# Redesigning a minibinder against ribosomal RNA large subunit methyltransferase H

The target was ribosomal RNA large subunit methyltransferase H from Yersinia pestis bv. Antiqua.

Target sequence: MKLQLVAVGTKMPDWVQTGFIEYLRRFPKDMPFELAEIPAGKRGKNADIKRILEKEGELMLAAVGKNNRIVTLDIPGTPWETPQLAQQLERWKQDGRDVSLLIGGPEGLAPACKAAAEQSWSLSPLTLPHPLVRVLVAESLYRAWSITTNHPYHRE

Starting binder: GKEKVIKELEEFAEENPDFKPFFEELIEIMKSAKDAEELDKGFAGSSDKAKLMFRFYRALRRTLSQ

Co-folded model of the target and the binder:
């Protein structure tokens, strides 16, 4: 089962970007975690935010692998703590489809992305800056994986 | 001995004002702890918000420690 993070591009410090990419490489060979970054629309003066959101959503859905389970990252979603996320990871493995996790831009996810999702995950009740969301999603999934395999990481 | 990491987290918070409230408790814990034992104790008693930021820090600290 492959994990795919479909995320709208964002500015982040180089050390955050480097650390995030290194963290993705830690995922096991039988559960690779890949990034599909969506170009962010230009939010200049007088930008049409609604059209930008729709275009970002269109590109996100186009990047989703065929027949993938779609999971959105959204505050109203289900607040899976590590044990519940580990249960979801086992459910996804048993289902056998690859999984796309969708992270929107500053204004969130397009309605089309929300409508396509089978599940919605609330990482936090807080509105988190995008660089934190990417890193915490990856860390949370790696920690959940470590529970499913009894790897020492989850005891850290 | 975590002065470099504290400095980098403070710089990150300054560059990203929206992050500052999330890091305040974590930075305070790191500054006040004399050793790893005190850090662990301060962290165990921290808020859910600070625990989330600690996970962020830990995920990246291998890169920061290089």
């Amino acid at each position: 089962m492959k994990l795919q993070l479909v995320a709208v591009g964002t500015k982040m410090p180089d050390w955050v970007q480097t650390g995030f990419i290194e963290y993705l490489r830690r995922f096991p060979k039988d559960m690779p975690f890949e990034l599909a970054e969506i170009p962010a629309g230009k939010r200049g003066k007088n930008a049409d935010i609604k059209r930008i959101l729709e275009k970002e959503g269109e590109l996100m859905l186009a990047a989703v692998g065929k027949n993938n389970r779609i999971v959105t990252l959204d505050i109203p979603g289900t607040p899976w703590e590590t044990p519940q996320l580990a249960q979801q990871l086992e459910r996804w493995k048993q289902d056998g489809r690859d999984v796309s996790l969708l992270i929107g831009g500053p204004e969130g996810l397009a309605p089309a992305c929300k409508a396509a999702a089978e599940q919605s995950w609330s990482l936090s009740p807080l509105t988190l800056p995008h660089p934190l969301v990417r890193v915490l999603v990856a860390e949370s999934l790696y920690r959940a994986w470590s529970i499913t395999t009894n790897h020492p990481y989850h005891r850290e | 001995g975590k002065e470099k990491v504290i400095k980098e987290l403070e710089e990150f918070a300054e560059e990203n004002p929206d992050f500052k409230p999330f890091f305040e408790e974590l930075i305070e814990i790191m500054k006040s702890a004399k050793d790893a034992e005190e850090l662990d104790k301060g962290f165990a008693g921290s808020s859910d918000k600070a625990k989330l930021m600690f996970r962020f820090y830990r995920a990246l600290r291998r890169t920061l420690s290089q």

All structures and binding changes described here were computed, not measured.

## Round 1: A59Q

A59Q was predicted to make the binder hold the target far more loosely. In the starting design, which served as the baseline, A59 of the binder's fourth helix lay against target Y23 and E139. The variant could not be placed reliably, suggesting that glutamine was too long for this close approach.

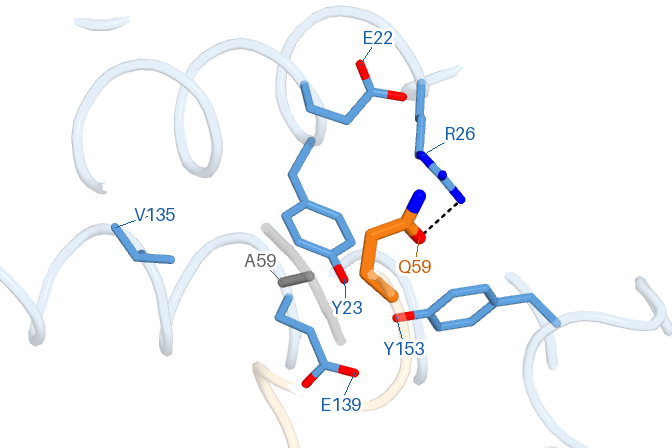
A59Q near target Y23 and E139, with the old side chain gray, the new one orange and target residues blue. Dashes in these pictures mark polar contacts in a single prediction; the description keeps to bonds found in a majority of the models.

## Round 2: T63S

Compared with the baseline, T63S produced roughly equivalent predicted binding. Threonine had touched target T18 and G19. Serine hydrogen-bonded to the G19 backbone and reached E22 and Y23, but binder L64 lost contact with target W15. These changes may have canceled, and the swap was not kept.

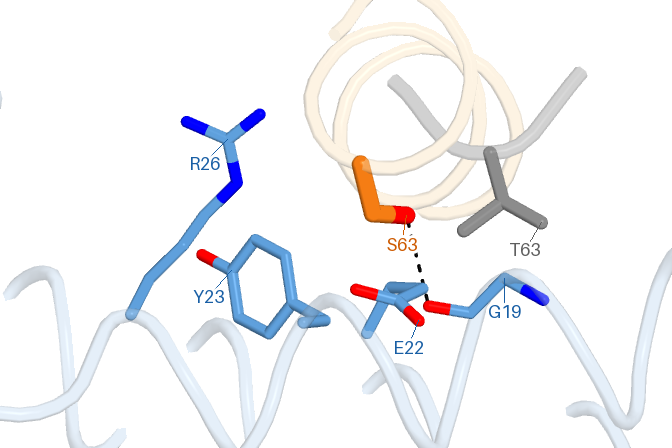
T63S near target G19, E22 and Y23, with the old binder laid onto the new pose.

## Round 3: F56N

Given F56N, the model expected diminished binding. The ring, in the binder's fourth helix, had rested on target W15, V16, L132 and V135, and no dependable pose emerged without it. A small, polar asparagine probably could not cover this nonpolar patch.

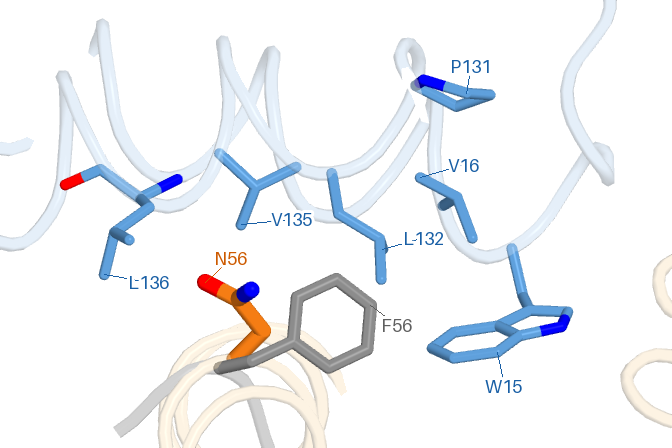
F56N beside target W15, V16, L132 and V135.

## Round 4: F19I/R55Q/F56N/L60F

The F19I/R55Q/F56N/L60F variant was predicted to bind far worse, and its placement was uncertain. Binder F19 had covered target P129, P131 and L132, while binder L60 had met W15, V16, G19 and V135. Binder R55 had formed a salt bridge with target E139 and a hydrogen bond to S140. The loss exceeded that of F56N alone, but the extra cost could not be assigned to one swap.

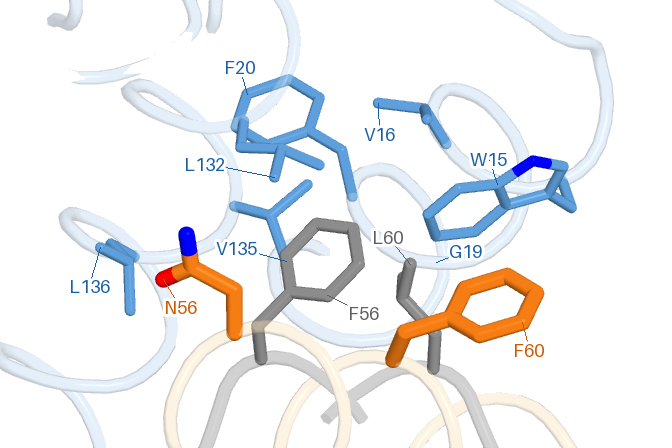
F56N and L60F among target W15, V16, G19 and V135.

## Round 5: E8L/F12L/A59S/T63S

With E8L/F12L/A59S/T63S, the modelled binding was much looser, and no reliable complex formed. In the binder's first helix, E8 had only grazed target W15, whereas F12 had contacted P13, W15, V16 and L132. A59S put a hydroxyl near target Y23 and E139. T63S had been neutral alone, which pointed toward the other swaps or their combination.

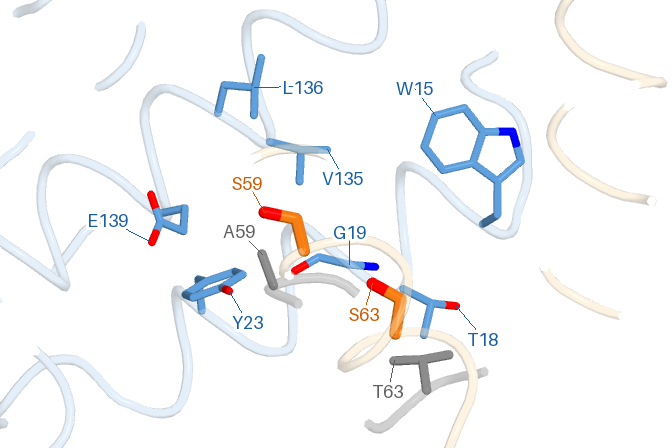
T63S and A59S near target T18, G19, Y23 and E139.

## Round 6: L64S

L64S produced predicted binding similar to the baseline's and was not retained. Leucine had leaned on target W15, while serine made no lasting contact. Binder R62 gained a hydrogen bond to target Y153. The leucine contact therefore seemed dispensable, or easily offset.

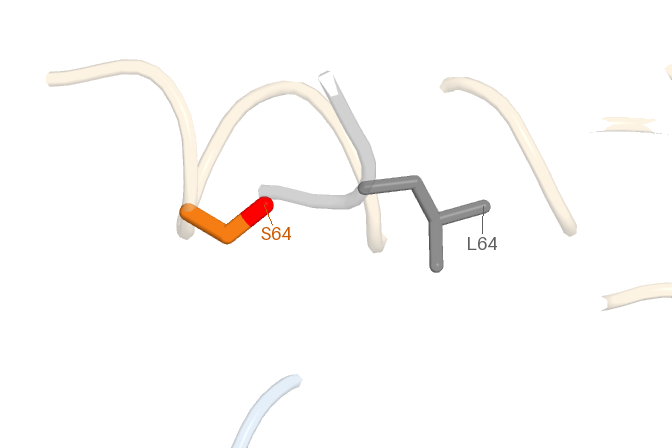
L64S with the old binder laid onto the new pose and no target residue close enough to be drawn.

## Round 7: L52H

Given L52H, the expected binding was essentially unaltered, so leucine stayed. Histidine preserved this fourth-helix position's packing against target L128 and L136 and added a hydrogen bond to S124. Binder K49, however, lost contact with target L126. An extra hydrogen bond need not bring a net gain.

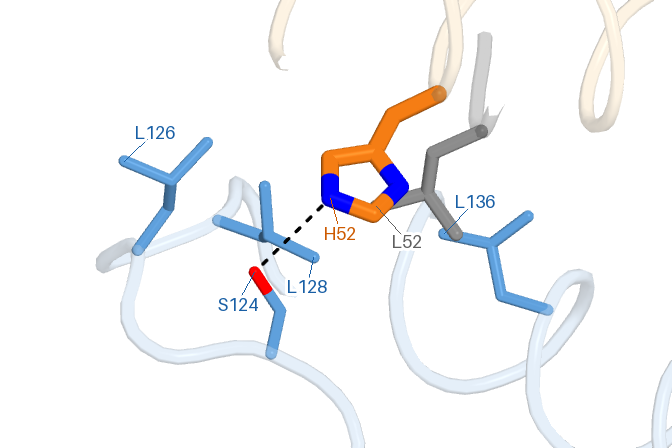
L52H near target S124, L128 and L136.

## Round 8: L52F

The L52F variant was predicted to bind worse and yielded no trustworthy pose. Phenylalanine is nonpolar like leucine but bulkier, and it lacks histidine's ability to hydrogen-bond. The space beside target L128 and L136 may have been too tight for it.

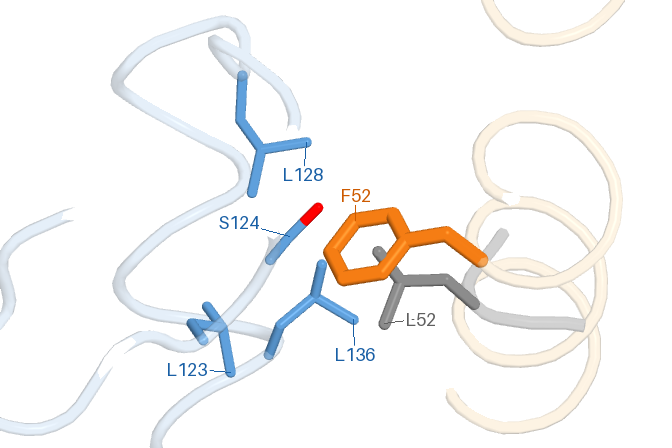
L52F near target S124, L128 and L136.

## Round 9: M53G

M53G was predicted to tighten binding and became the new baseline. Methionine, in the fourth helix, had touched target L132, whereas glycine made no persistent contact. Elsewhere, binder D18 gained contact with target P129 and binder R55 with L136, although binder T63 left target G19. Glycine usually destabilizes helices, but removing the side chain may have let neighboring residues settle closer.

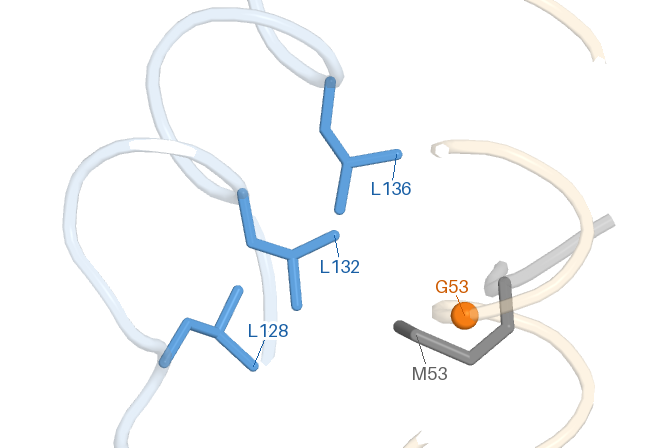
M53G near target L128, L132 and L136.

## Round 10: F22L

Against the new baseline, F22L produced looser predicted binding. The ring, on the binder's second helix, had spanned target L128, P129 and L132, but leucine reached only L132. Binder D18 and K49 also lost their respective contacts with target P129 and L126. A broad aromatic face apparently helped hold this target loop.

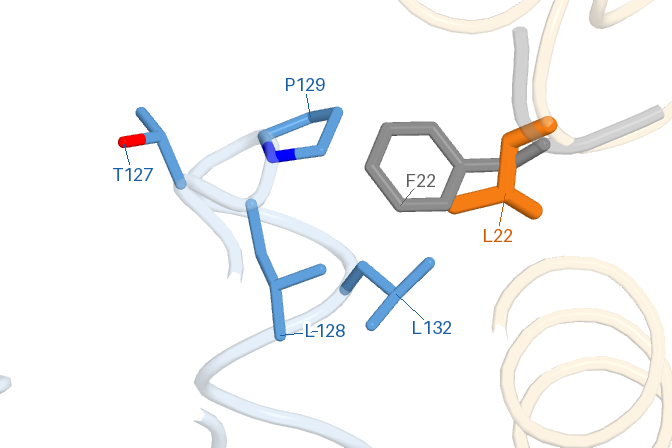
F22L beside target L128, P129 and L132.

## Round 11: F19M/F22Y/R55A/A59G

Given F19M/F22Y/R55A/A59G, the model expected greatly diminished binding and found no convincing arrangement. The swaps altered both binder rings around target P129, removed binder R55's contacts with target L136, E139 and S140, and deleted the methyl group facing target Y23. Their individual costs could not be separated.

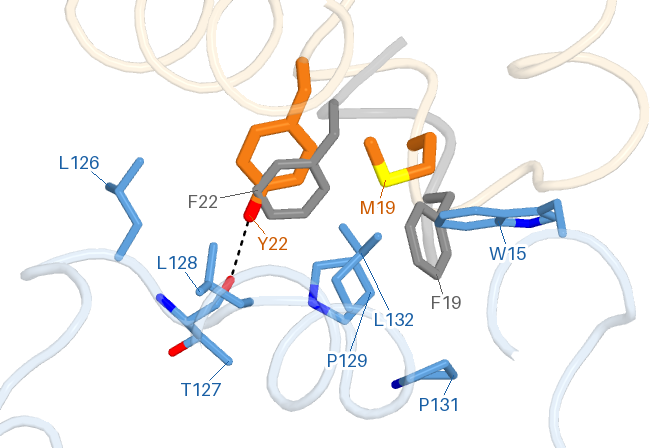
F22Y and F19M near target L128, P129, P131 and L132.

## Round 12: R61A

The R61A variant was predicted to bind about as well as the baseline and was set aside. Arginine's contact with target W15 disappeared, while binder T63 regained target G19. This fourth-helix position evidently did not need a long, charged side chain.

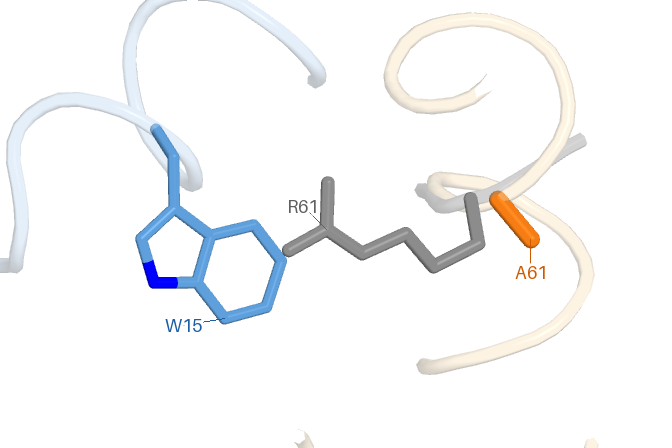
R61A beside target W15.

## Round 13: L64F

With L64F, modelled binding again resembled the baseline's, and leucine was retained. Both side chains lay against target W15 and G19, so the ring found no new partner. Binder R58 also came near target R143, another positive charge. Together with L64S, this suggested a tolerant position at the end of the helix.

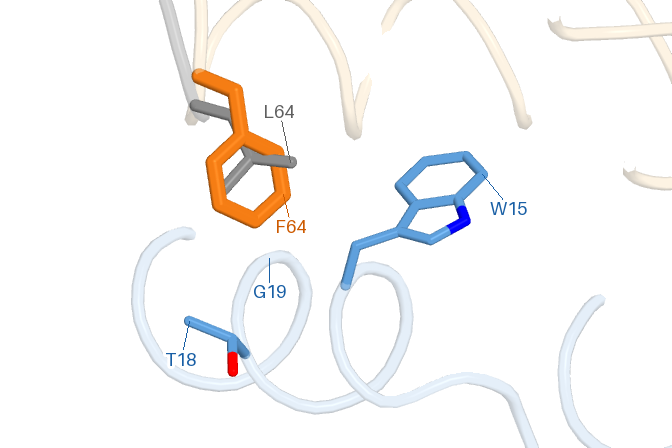
L64F near target W15, T18 and G19.

## Round 14: F12L/F56Y/Y57M/R61A

F12L/F56Y/Y57M/R61A produced far looser predicted binding, with no credible pose. Binder F12, Y57 and R61 had all touched target W15, and F56 had contacted target V16, P131, L132 and V135. Burying a tyrosine hydroxyl there, or thinning the packing around W15, could have been costly. Only R61A had been tested alone, with little effect.

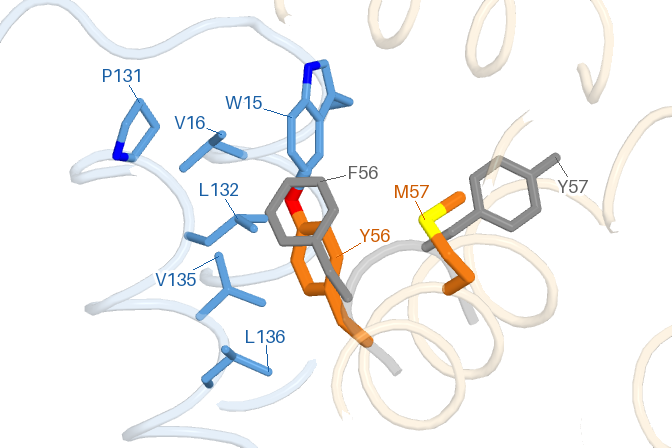
F56Y and Y57M near target W15, V16, L132 and V135.

## Round 15: F12L/M30L/L39F/G53M

Given F12L/M30L/L39F/G53M, the expected binding fell sharply, and the complex was poorly defined. G53M undid the earlier favorable swap, and F12L shrank a side chain facing target P13, W15 and V16. Binder M30 and L39 had made no regular target contact, so any effect there probably acted through the fold. The contacts did not explain the size of the loss.

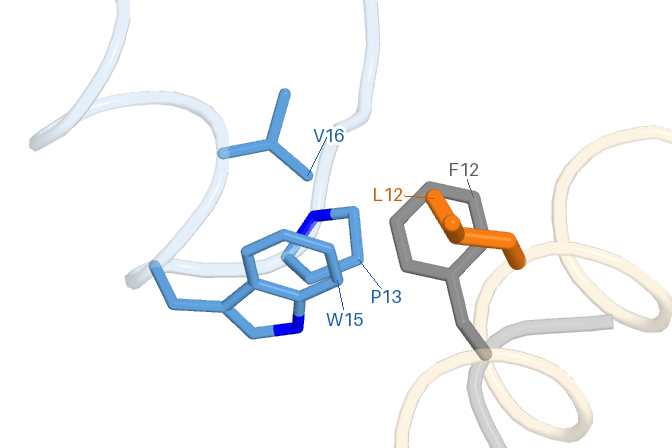
F12L beside target P13, W15 and V16.

## Round 16: T63A

The T63A variant was predicted to bind better and became the baseline. Threonine had by then rested on target E22 and Y23. Alanine kept both contacts and added G19. The binder backbone gained hydrogen bonds to target R26 at positions 62 and 63, and to target Y23 at position 59.

The gain came even though binder R55 lost its salt bridge with target E139 and binder R62 approached the like-charged target R143. Small, helix-favoring alanine probably allowed a closer fit. Serine had brought no gain on the earlier baseline, so size alone may not have sufficed.

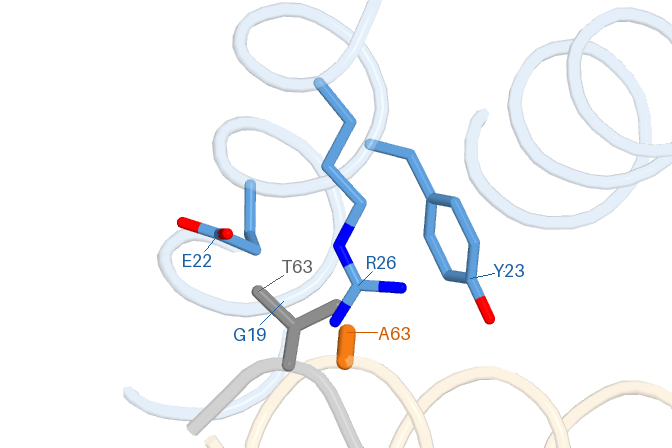
T63A near target G19, E22, Y23 and R26.

## Round 17: F19S/D48Y/F56M/R62S

F19S/D48Y/F56M/R62S was predicted to loosen binding greatly, and the binder shifted position. Its residue 19 left target P129, P131 and L132 for L126 and T127, while residue 48 moved from the edge of target L126 to P125. Binder M56 kept target L132 and gained L136 but lost V16 and V135. Binder S62 hydrogen-bonded to target E22, replacing arginine's bonds to R26, Y153 and E156.

Binder F22 also lost target L128 and P129. The new contacts apparently could not compensate for the disrupted aromatic packing, although no swap was isolated.

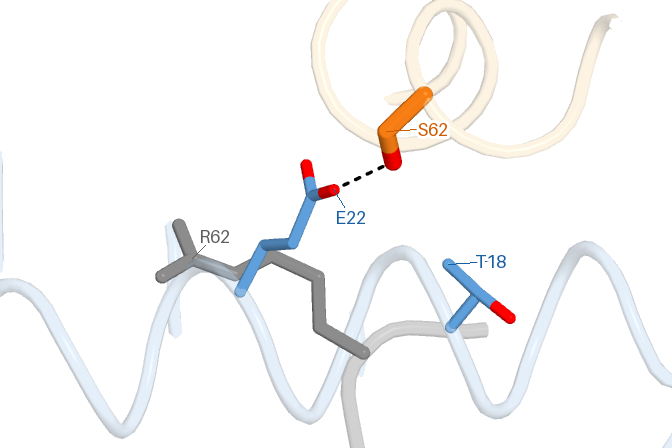
R62S near target T18 and E22, with the old binder laid onto the new pose.

## Round 18: F12L/N16F/F43I/L60V

Compared with the baseline, F12L/N16F/F43I/L60V produced tighter predicted binding and was kept. In a binder loop, N16 had only brushed target P13, whereas F16 lay across K11, M12 and P13. Binder L12 retained target P13 and W15 but lost V16, and binder V60 retained W15, V16 and V135 but lost G19. Binder position 43 stayed off the interface, and the backbone bond from binder R62 to target R26 disappeared.

The added ring was a plausible source of the gain, but none of the swaps was tested alone. F12L had appeared in three much poorer variants, showing how little a combined result reveals about one member.

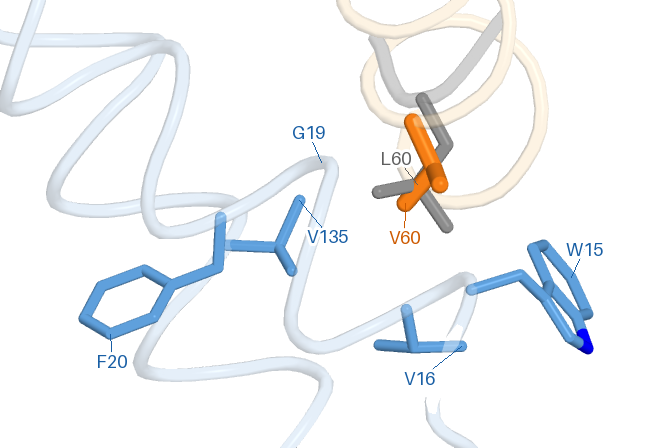
L60V among target W15, V16, G19 and V135.

## The final design

The best design carried M53G, T63A and F12L/N16F/F43I/L60V. It was predicted to bind far better than the starting binder, with a confidently modelled interface.

Final binder: GKEKVIKELEELAEEFPDFKPFFEELIEIMKSAKDAEELDKGIAGSSDKAKLGFRFYRAVRRALSQ

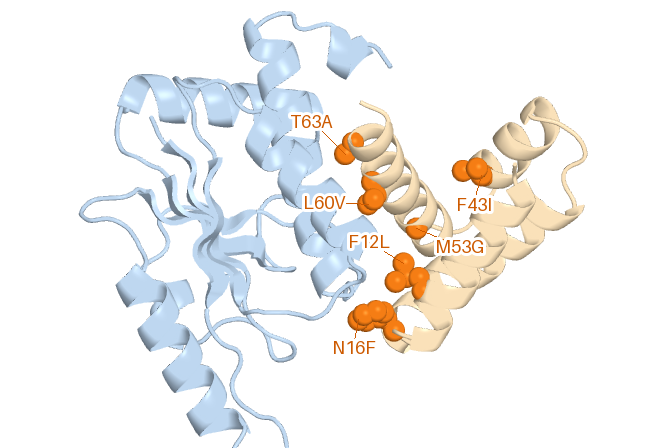
The final complex, with the target pale blue, the binder pale orange and side chains that differ from the start shown as orange spheres.

## What this target wants from a binder

The predictions favored nonpolar coverage of two adjoining target surfaces. Binder F56 and an aliphatic residue at 60 covered W15, V16, L132 and V135, while binder F19 and F22 covered L128, P129, P131 and L132. Single swaps supported keeping the rings at 22 and 56. The evidence for F19, and for F16 against target K11 to P13, came only from combinations.

Small side chains were favored at close approaches: glycine at binder position 53, and alanine at 59 and 63 against the target helix bearing Y23. Binder position 52 accepted leucine or histidine, and positions 61 and 64 tolerated the changes tried. Binder R55 and R62 supplied polar contacts with target S140, Y153 and E156, though their value was not isolated.

The predictions argued against adding bulk at binder positions 52 and 59, shrinking the ring at 22, or placing a small polar residue at 56.